# Fitting an antibody to a conserved alphaproteobacterial protein

The starting design is an antibody Fv set against a conserved protein from Alphaproteobacteria, whose sequence here may be a single domain. All structures and outcomes below come from computation, not from experiment.

Target: MDGMTLNDFILQEPIWLRSWLFWLMFINTASILFAFTRQEAHWVLTAWLANLLFMPMLFAEFGYTRILGLSHIVFWTPLLVYLWRRRAGIELRSISGAYLWALFASNGLSLVIDYIDLARYLAGDGALT

Starting design: VH: QVQLVQSGAEVKKPGASVKVSCKAFGYDFLLQYIHWVRQAPGQGLEWVGWISPNNGIANYAQKFQGRVTMTRDTSISTAYMELSRLRSDDTAVYYCAREIGFGDTIDIWGQGTMVTVSS VL: DIQMTQSPSSVSASVGDRVTIACRASESVSSFLNWYQQRPGKAPQLLIYAASNLQSGVPSRFSGSGSGTDFTLTINSLQPEDFATYYCQQDVSPPYTFGGGTKLEIK

Numbering runs sequentially along each chain. Antibody residues are marked VH or VL, and unmarked residues belong to the target.

In CDR-H1, VH Leu31 lies against the loop of Phe36, Thr37 and Arg38, while VH Gln32 and VH Tyr33 hydrogen-bond to Gln39 and Glu40 respectively. CDR-H2 meets Thr37, Ala88, Gly89 and Glu91. In CDR-H3, VH Phe102 rests on Trp43, Pro78, Leu79 and Tyr82. Two helical arginines form salt bridges: Arg85 with VL Asp91, Arg86 with VH Glu99, and both with VH Asp104.

Each step edits the baseline, the best design so far, and is compared with it.

## The arginine pair and its surroundings

Step 1. What happens with isoleucine in place of VH Leu30, leucine in place of VH Asp104 and alanine in place of VL Val92?

Result: A large predicted gain, and all three edits enter the baseline. VH Leu104 packs against Arg85 and Arg86 where aspartate forms salt bridges. VH Ile30 turns a glancing contact with Thr37 into packing, VH Tyr33 settles against Glu40, and VL position 92 still only grazes Arg85. Leucine may suit the arginines' hydrocarbon stems while avoiding the cost of burying a charge, but no edit can be credited alone.

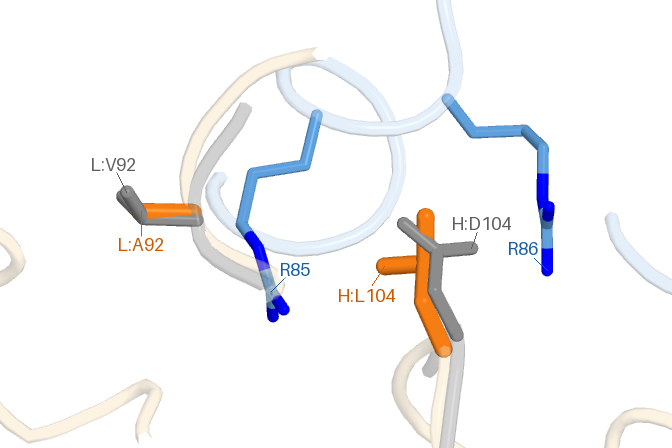
Leucine at VH 104 and alanine at VL 92 near Arg85 and Arg86, with old side chains gray, new ones orange and target residues blue. Only one of the repeated predictions is pictured each time, with dashes for its possible hydrogen bonds; the text goes by what most predictions agree on, which may be fewer bonds.

Step 2. How does aspartate in place of VH Glu99 fare?

Result: Computed binding goes down sharply, and the baseline stands. The glutamate bridges to Arg86, whereas the variant cannot be placed reliably on the target. Aspartate keeps the charge but is one carbon shorter, suggesting that reach matters here.

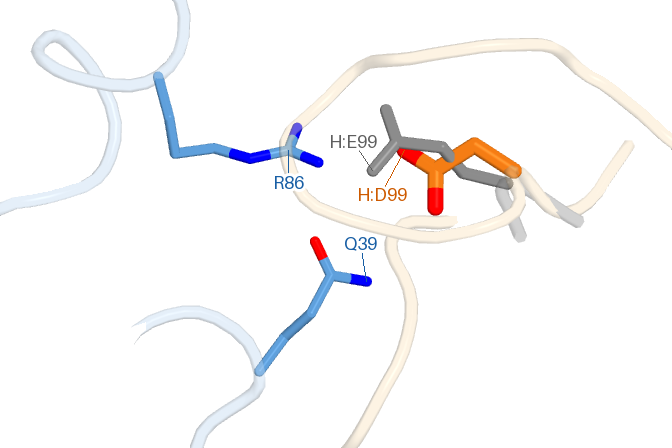
Aspartate at VH 99, laid onto the earlier pose, with Gln39 and Arg86.

Step 3. What does asparagine in place of VH Trp50, in CDR-H2, do?

Result: A large predicted loss, so tryptophan stays. Its broad ring covers Ala88 and Gly89, while asparagine finds no lasting contact. Such small target residues probably need a large partner to fill the space above them. A new hydrogen bond from VL Tyr96 to the Arg85 backbone apparently cannot compensate.

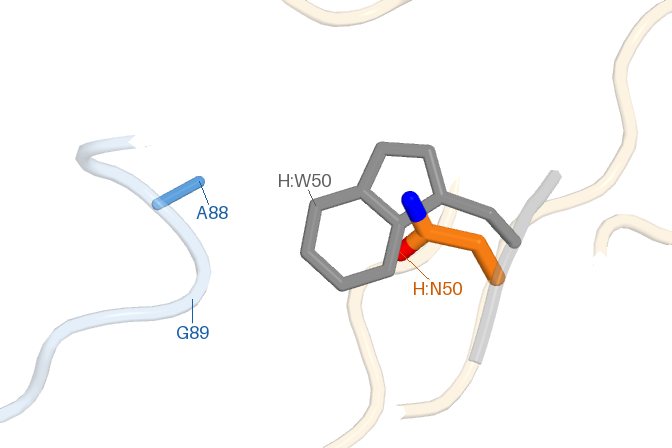
Asparagine at VH 50 with Ala88 and Gly89.

Step 4. What follows from tyrosine in place of VH Phe102, isoleucine in place of VL Asp91 and phenylalanine in place of VL Tyr96?

Result: The variant is predicted to bind far worse and is dropped. VH Tyr102 keeps Trp43 and Tyr82 but leaves Pro78 and Leu79. VL Ile91 retains the backbone hydrogen bond to Arg85 without the salt bridge, and VL Phe96 loses a faint contact there. VH Trp50 shifts from Ala88 and Gly89 to Arg86. Lost packing and charge pairing may together outweigh new backbone bonds from CDR-H3 to Arg85.

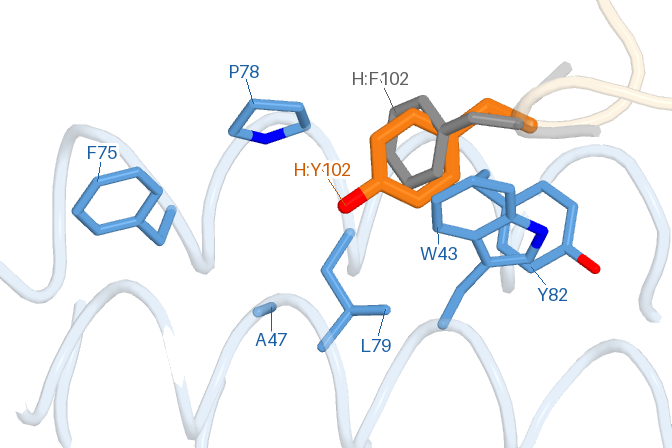
Tyrosine at VH 102 with Trp43, Pro78, Leu79 and Tyr82.

Step 5. What about alanine in place of VH Gly103, lysine in place of VH Leu104 and serine in place of VL Asp91?

Result: Computed binding falls steeply, and nothing is kept. No dependable pose emerges, so the new contacts are unknown. Lysine brings positive charge to a position facing Arg85 and Arg86, while serine removes an acidic partner of Arg85, making repulsion a plausible cause.

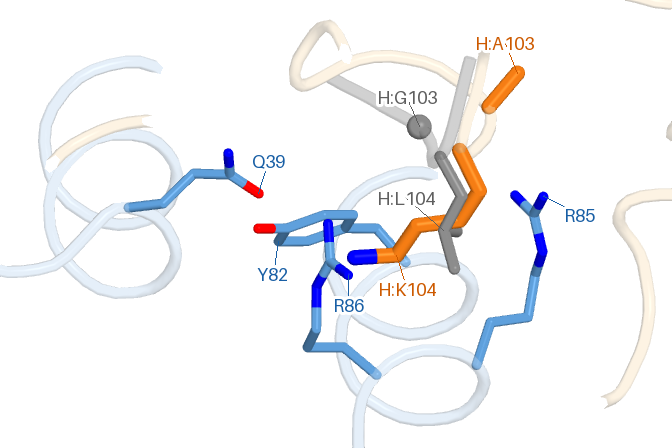
Lysine at VH 104 and alanine at VH 103, overlaid on the earlier pose, with Gln39, Tyr82, Arg85 and Arg86.

Step 6. How does the design respond to serine in place of VH Trp50 and aspartate in place of VH Leu104?

Result: The predicted loss is large, leaving the baseline unchanged. Aspartate restores the salt bridges to both arginines, but serine gives up Ala88 and Gly89, and VH Gln32 loses its bond to Gln39. Step 3 suggests that removing tryptophan could be enough to explain this, so the aspartate's share is uncertain.

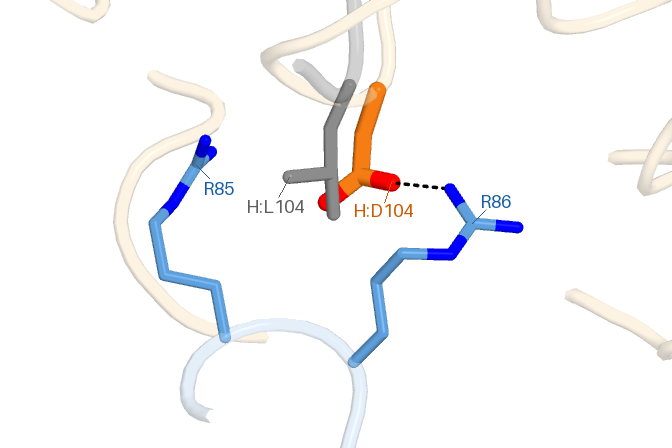
Aspartate at VH 104 with Arg85 and Arg86.

## Around Gln39 and the target loops

Step 7. What comes of glutamate in place of VH Gln32, tryptophan in place of VH Phe102 and aspartate in place of VL Ala92?

Result: This combination is predicted to bind much worse and is set aside. VH Glu32 still hydrogen-bonds to Gln39, and VL Asp92 remains at the edge of Arg85. VH Trp102 holds only Trp43, losing Pro78, Leu79 and Tyr82, while CDR-H1 loses some packing on Thr37 and Glu40. The larger ring may fit poorly, though the added charges could also contribute.

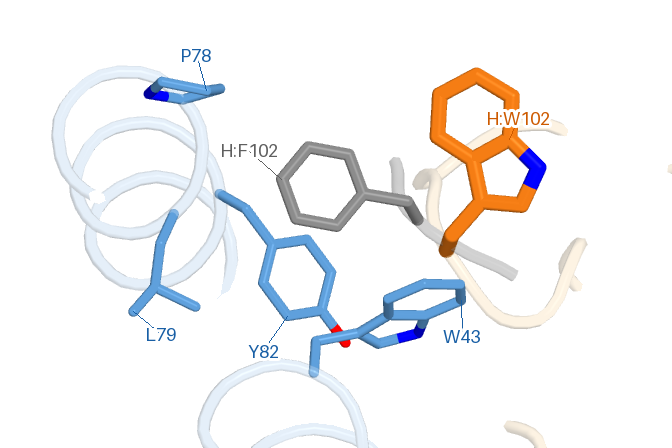
Tryptophan at VH 102 with Trp43, Pro78, Leu79 and Tyr82.

Step 8. What does histidine in place of VH Gln32 do?

Result: Computed binding goes up, and histidine joins the baseline. The hydrogen bond to Gln39 gives way to a light touch, but neighbouring VH Tyr33 now packs against Gln39. The benefit may therefore be indirect, with histidine letting its neighbour sit more closely.

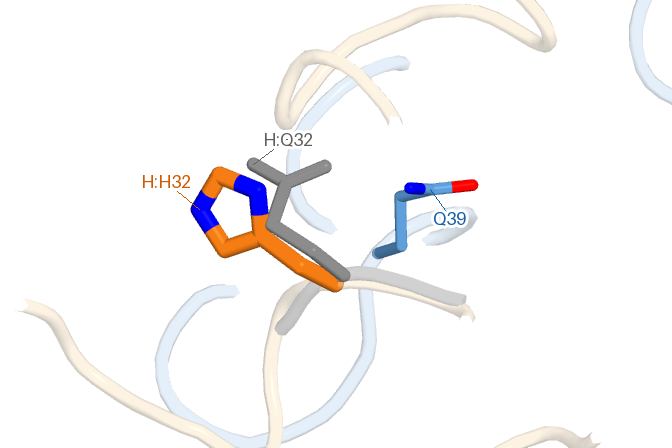
Histidine at VH 32 with Gln39.

Step 9. How does asparagine in place of VH Ser52, in CDR-H2, fare?

Result: A large predicted loss, so serine remains. Serine has no steady partner on the target, and asparagine just reaches Arg38. VH Asn54 and VH Asn59 gain contacts with Thr37 and Ala88 respectively, but VH Ile30 leaves Thr37 and VH Leu31 leaves Phe36 and Arg38. The extra bulk seems to unseat CDR-H1.

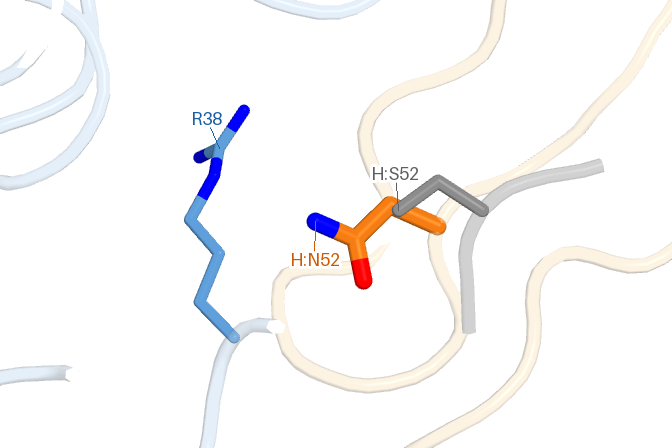
Asparagine at VH 52 with Arg38.

Step 10. What happens with isoleucine in place of VH Asp28 and glutamine in place of both VH Asn55 and VH Glu99?

Result: Computed binding drops a long way, and the edits are discarded. The variant's pose is too uncertain to read. In the baseline, VH Asp28 skims Phe36, VH Asn55 bonds to Glu91 and the Gly89 backbone, and VH Glu99 engages Gln39 and Arg86. Glutamine cannot supply the Arg86 salt bridge and may be too long at VH position 55, but these effects cannot be separated.

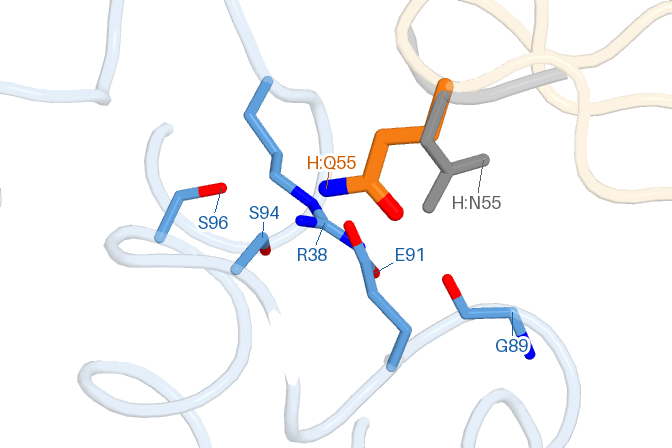
Glutamine at VH 55, laid onto the earlier pose, with Arg38, Gly89 and Glu91.

## The rim and the tip of CDR-H3

Step 11. What follows from threonine in place of VL Asn53, in CDR-L2?

Result: Predicted binding is about level, and the baseline keeps asparagine. Neither side chain makes sustained contact with the target, which probably explains the indifference.

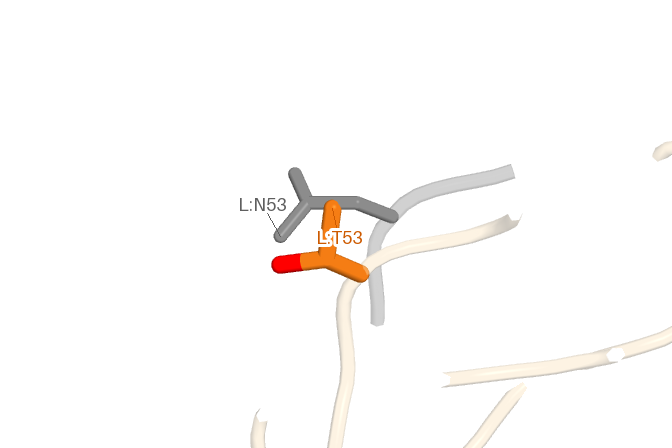
Threonine at VL 53, with no target residue close enough to draw.

Step 12. What about serine in place of VH Asp28 and leucine in place of VH Gly103?

Result: The design is predicted to bind better, and both edits carry forward. Serine gives up a marginal contact with Phe36. Leucine brushes Arg85, where glycine brushes Gln39, Trp43, Tyr82 and Arg86. Elsewhere, VH Trp50 adds packing on Arg86 and the VH Gly101 backbone gains a bond to Trp43, while VL Phe32 leaves Val81. The edited residues' own contacts do not explain the gain, which may come from their neighbours resettling.

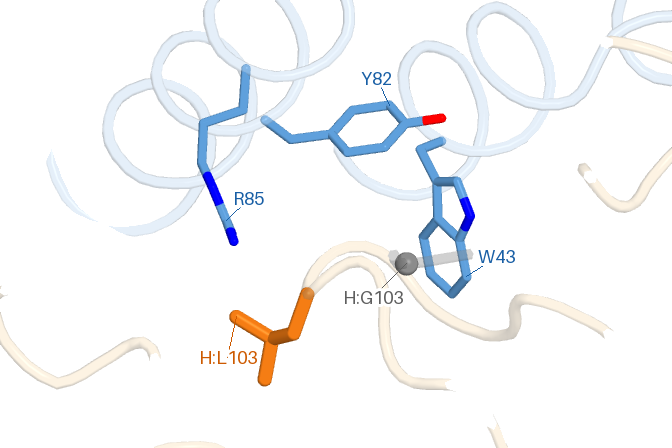
Leucine at VH 103 with Trp43, Tyr82 and Arg85.

## The stretch from Ala35 to Trp43

Step 13. What comes of glutamate in place of VH Asn54 and serine in place of VH Gly101?

Result: A large predicted loss, and neither edit stays. VH Glu54 trades a hydrogen bond to the Thr37 backbone for a salt bridge with Arg38, but also approaches the like charge of Glu91. VH Ser101 loses the backbone bond to Trp43, and both VH Tyr33 and VH Glu99 lose bonds to Gln39. Repulsion and broken hydrogen bonds probably outweigh the new bridge.

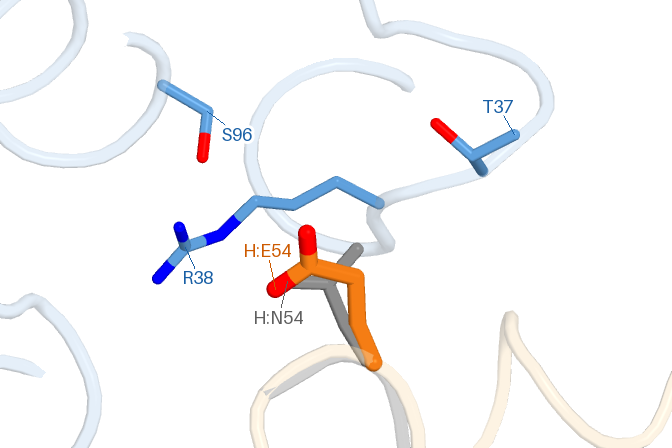
Glutamate at VH 54 with Thr37, Arg38 and Ser96.

Step 14. How does the design respond to leucine in place of VH Ile30, phenylalanine in place of VH Leu31 and aspartate in place of VH Leu104?

Result: Computed binding goes far down, so the baseline holds. VH Phe31 extends its packing to Gln39 and His42, and VH Asp104 bridges both arginines but leaves Tyr82. VH Leu30 loosens from Thr37, and VH Tyr33 loses its hold on Gln39 and its packing on Glu40. Phenylalanine may displace that tyrosine, although reversing two edits from step 1 could matter as much.

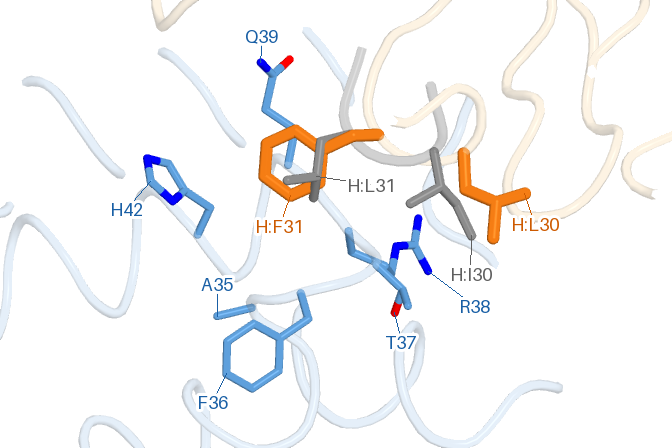
Phenylalanine at VH 31 and leucine at VH 30 with Phe36, Thr37, Arg38, Gln39 and His42.

Step 15. What happens with tyrosine in place of VH His32, aspartate in place of VH Glu99 and serine in place of VH Gly101?

Result: The variant is predicted to bind far worse and is not kept. VH Tyr32, like histidine, hardly meets Gln39. VH Asp99 keeps the Arg86 bridge but loses the Gln39 bond, again suggesting insufficient reach. VH Ser101 packs against Gln39 and Trp43 and hydrogen-bonds to the latter, yet CDR-H1 loses contacts with Phe36, Gln39 and Glu40, perhaps through crowding.

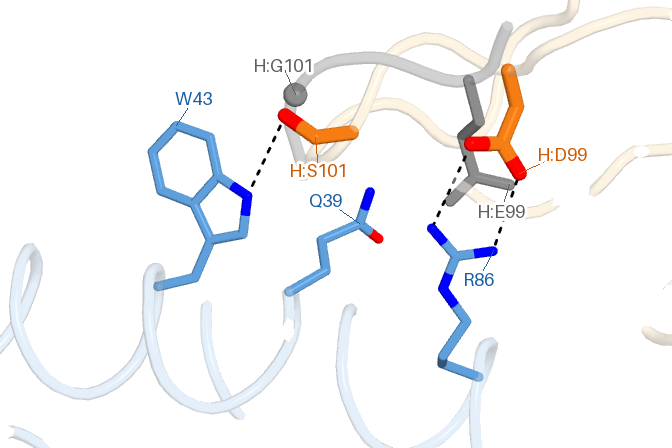
Serine at VH 101 and aspartate at VH 99 with Gln39, Trp43 and Arg86.

Step 16. What follows from tyrosine in place of VH Leu31, aspartate in place of VH Tyr33 and tyrosine in place of VL Phe32?

Result: The predicted loss is large, and the baseline stands. VH Tyr31 gains hydrogen bonds to Ala35, Phe36 and Gln39 but stops packing on Thr37 and Arg38. VH Asp33 bridges to Arg86 while surrendering the tyrosine's contacts with Gln39 and Glu40. VL Tyr32 rests on Arg85 as before. The new polar contacts appear to be a poor exchange for broad packing.

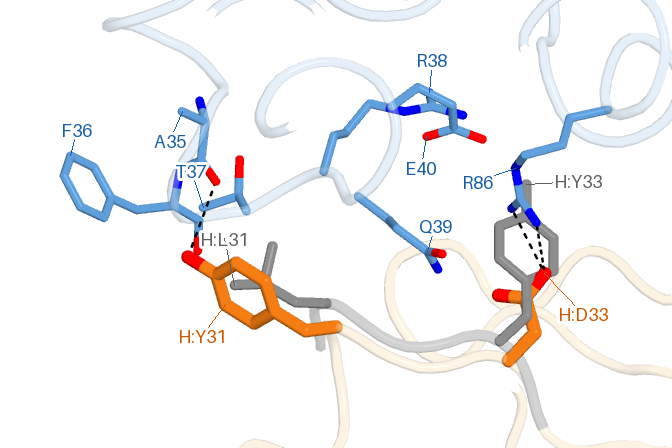
Tyrosine at VH 31 and aspartate at VH 33 with Ala35 through Glu40 and Arg86.

## The whole interface

The best design is the baseline from step 12, predicted to bind far better than the start, with a confidently modelled interface. It carries VH Ser28, VH Ile30, VH His32, VH Leu103, VH Leu104 and VL Ala92.

Final design: VH: QVQLVQSGAEVKKPGASVKVSCKAFGYSFILHYIHWVRQAPGQGLEWVGWISPNNGIANYAQKFQGRVTMTRDTSISTAYMELSRLRSDDTAVYYCAREIGFLLTIDIWGQGTMVTVSS VL: DIQMTQSPSSVSASVGDRVTIACRASESVSSFLNWYQQRPGKAPQLLIYAASNLQSGVPSRFSGSGSGTDFTLTINSLQPEDFATYYCQQDASPPYTFGGGTKLEIK

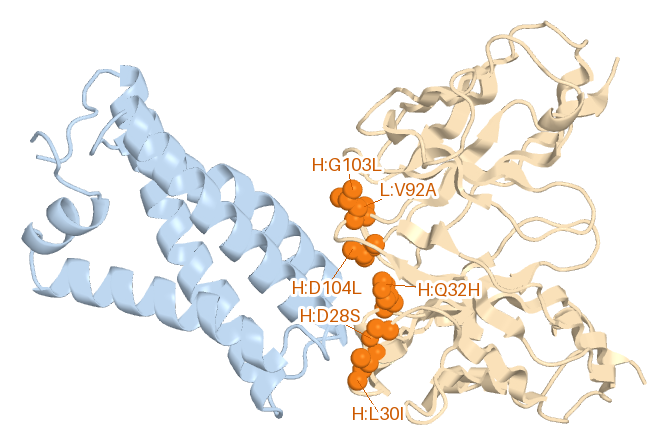
The final complex, with the target pale blue, the binder pale orange and side chains that differ from the start as orange spheres.

At Arg85 and Arg86, the predictions favor a mix of charge pairing and nonpolar cover: a long acid at VH Glu99, an acid at VL Asp91, and packing from VH Leu104 and VL Phe32. They favor a broad ring at VH Trp50 over Ala88 and Gly89, and phenylalanine at VH 102 against Trp43 and Tyr82.

From Phe36 to Trp43, the preferred partners are aliphatic VH Ile30 and VH Leu31, aromatic VH Tyr33 beside VH His32, and the backbone of VH Gly101. In CDR-H2, neutral VH Asn54 and VH Asn55 bond to the target's backbone, while VH Ile57 covers Gly89 and Glu91. Single edits support the choices at VH 32, 50, 52 and 99; the others rest on combined edits or contacts alone.

The predictions argue against shortening VH Glu99, shrinking VH Trp50 or enlarging VH Ser52, and more tentatively against charge at VH 33, 54 or 104. They favor preserving the packing across both target stretches over adding salt bridges at its expense.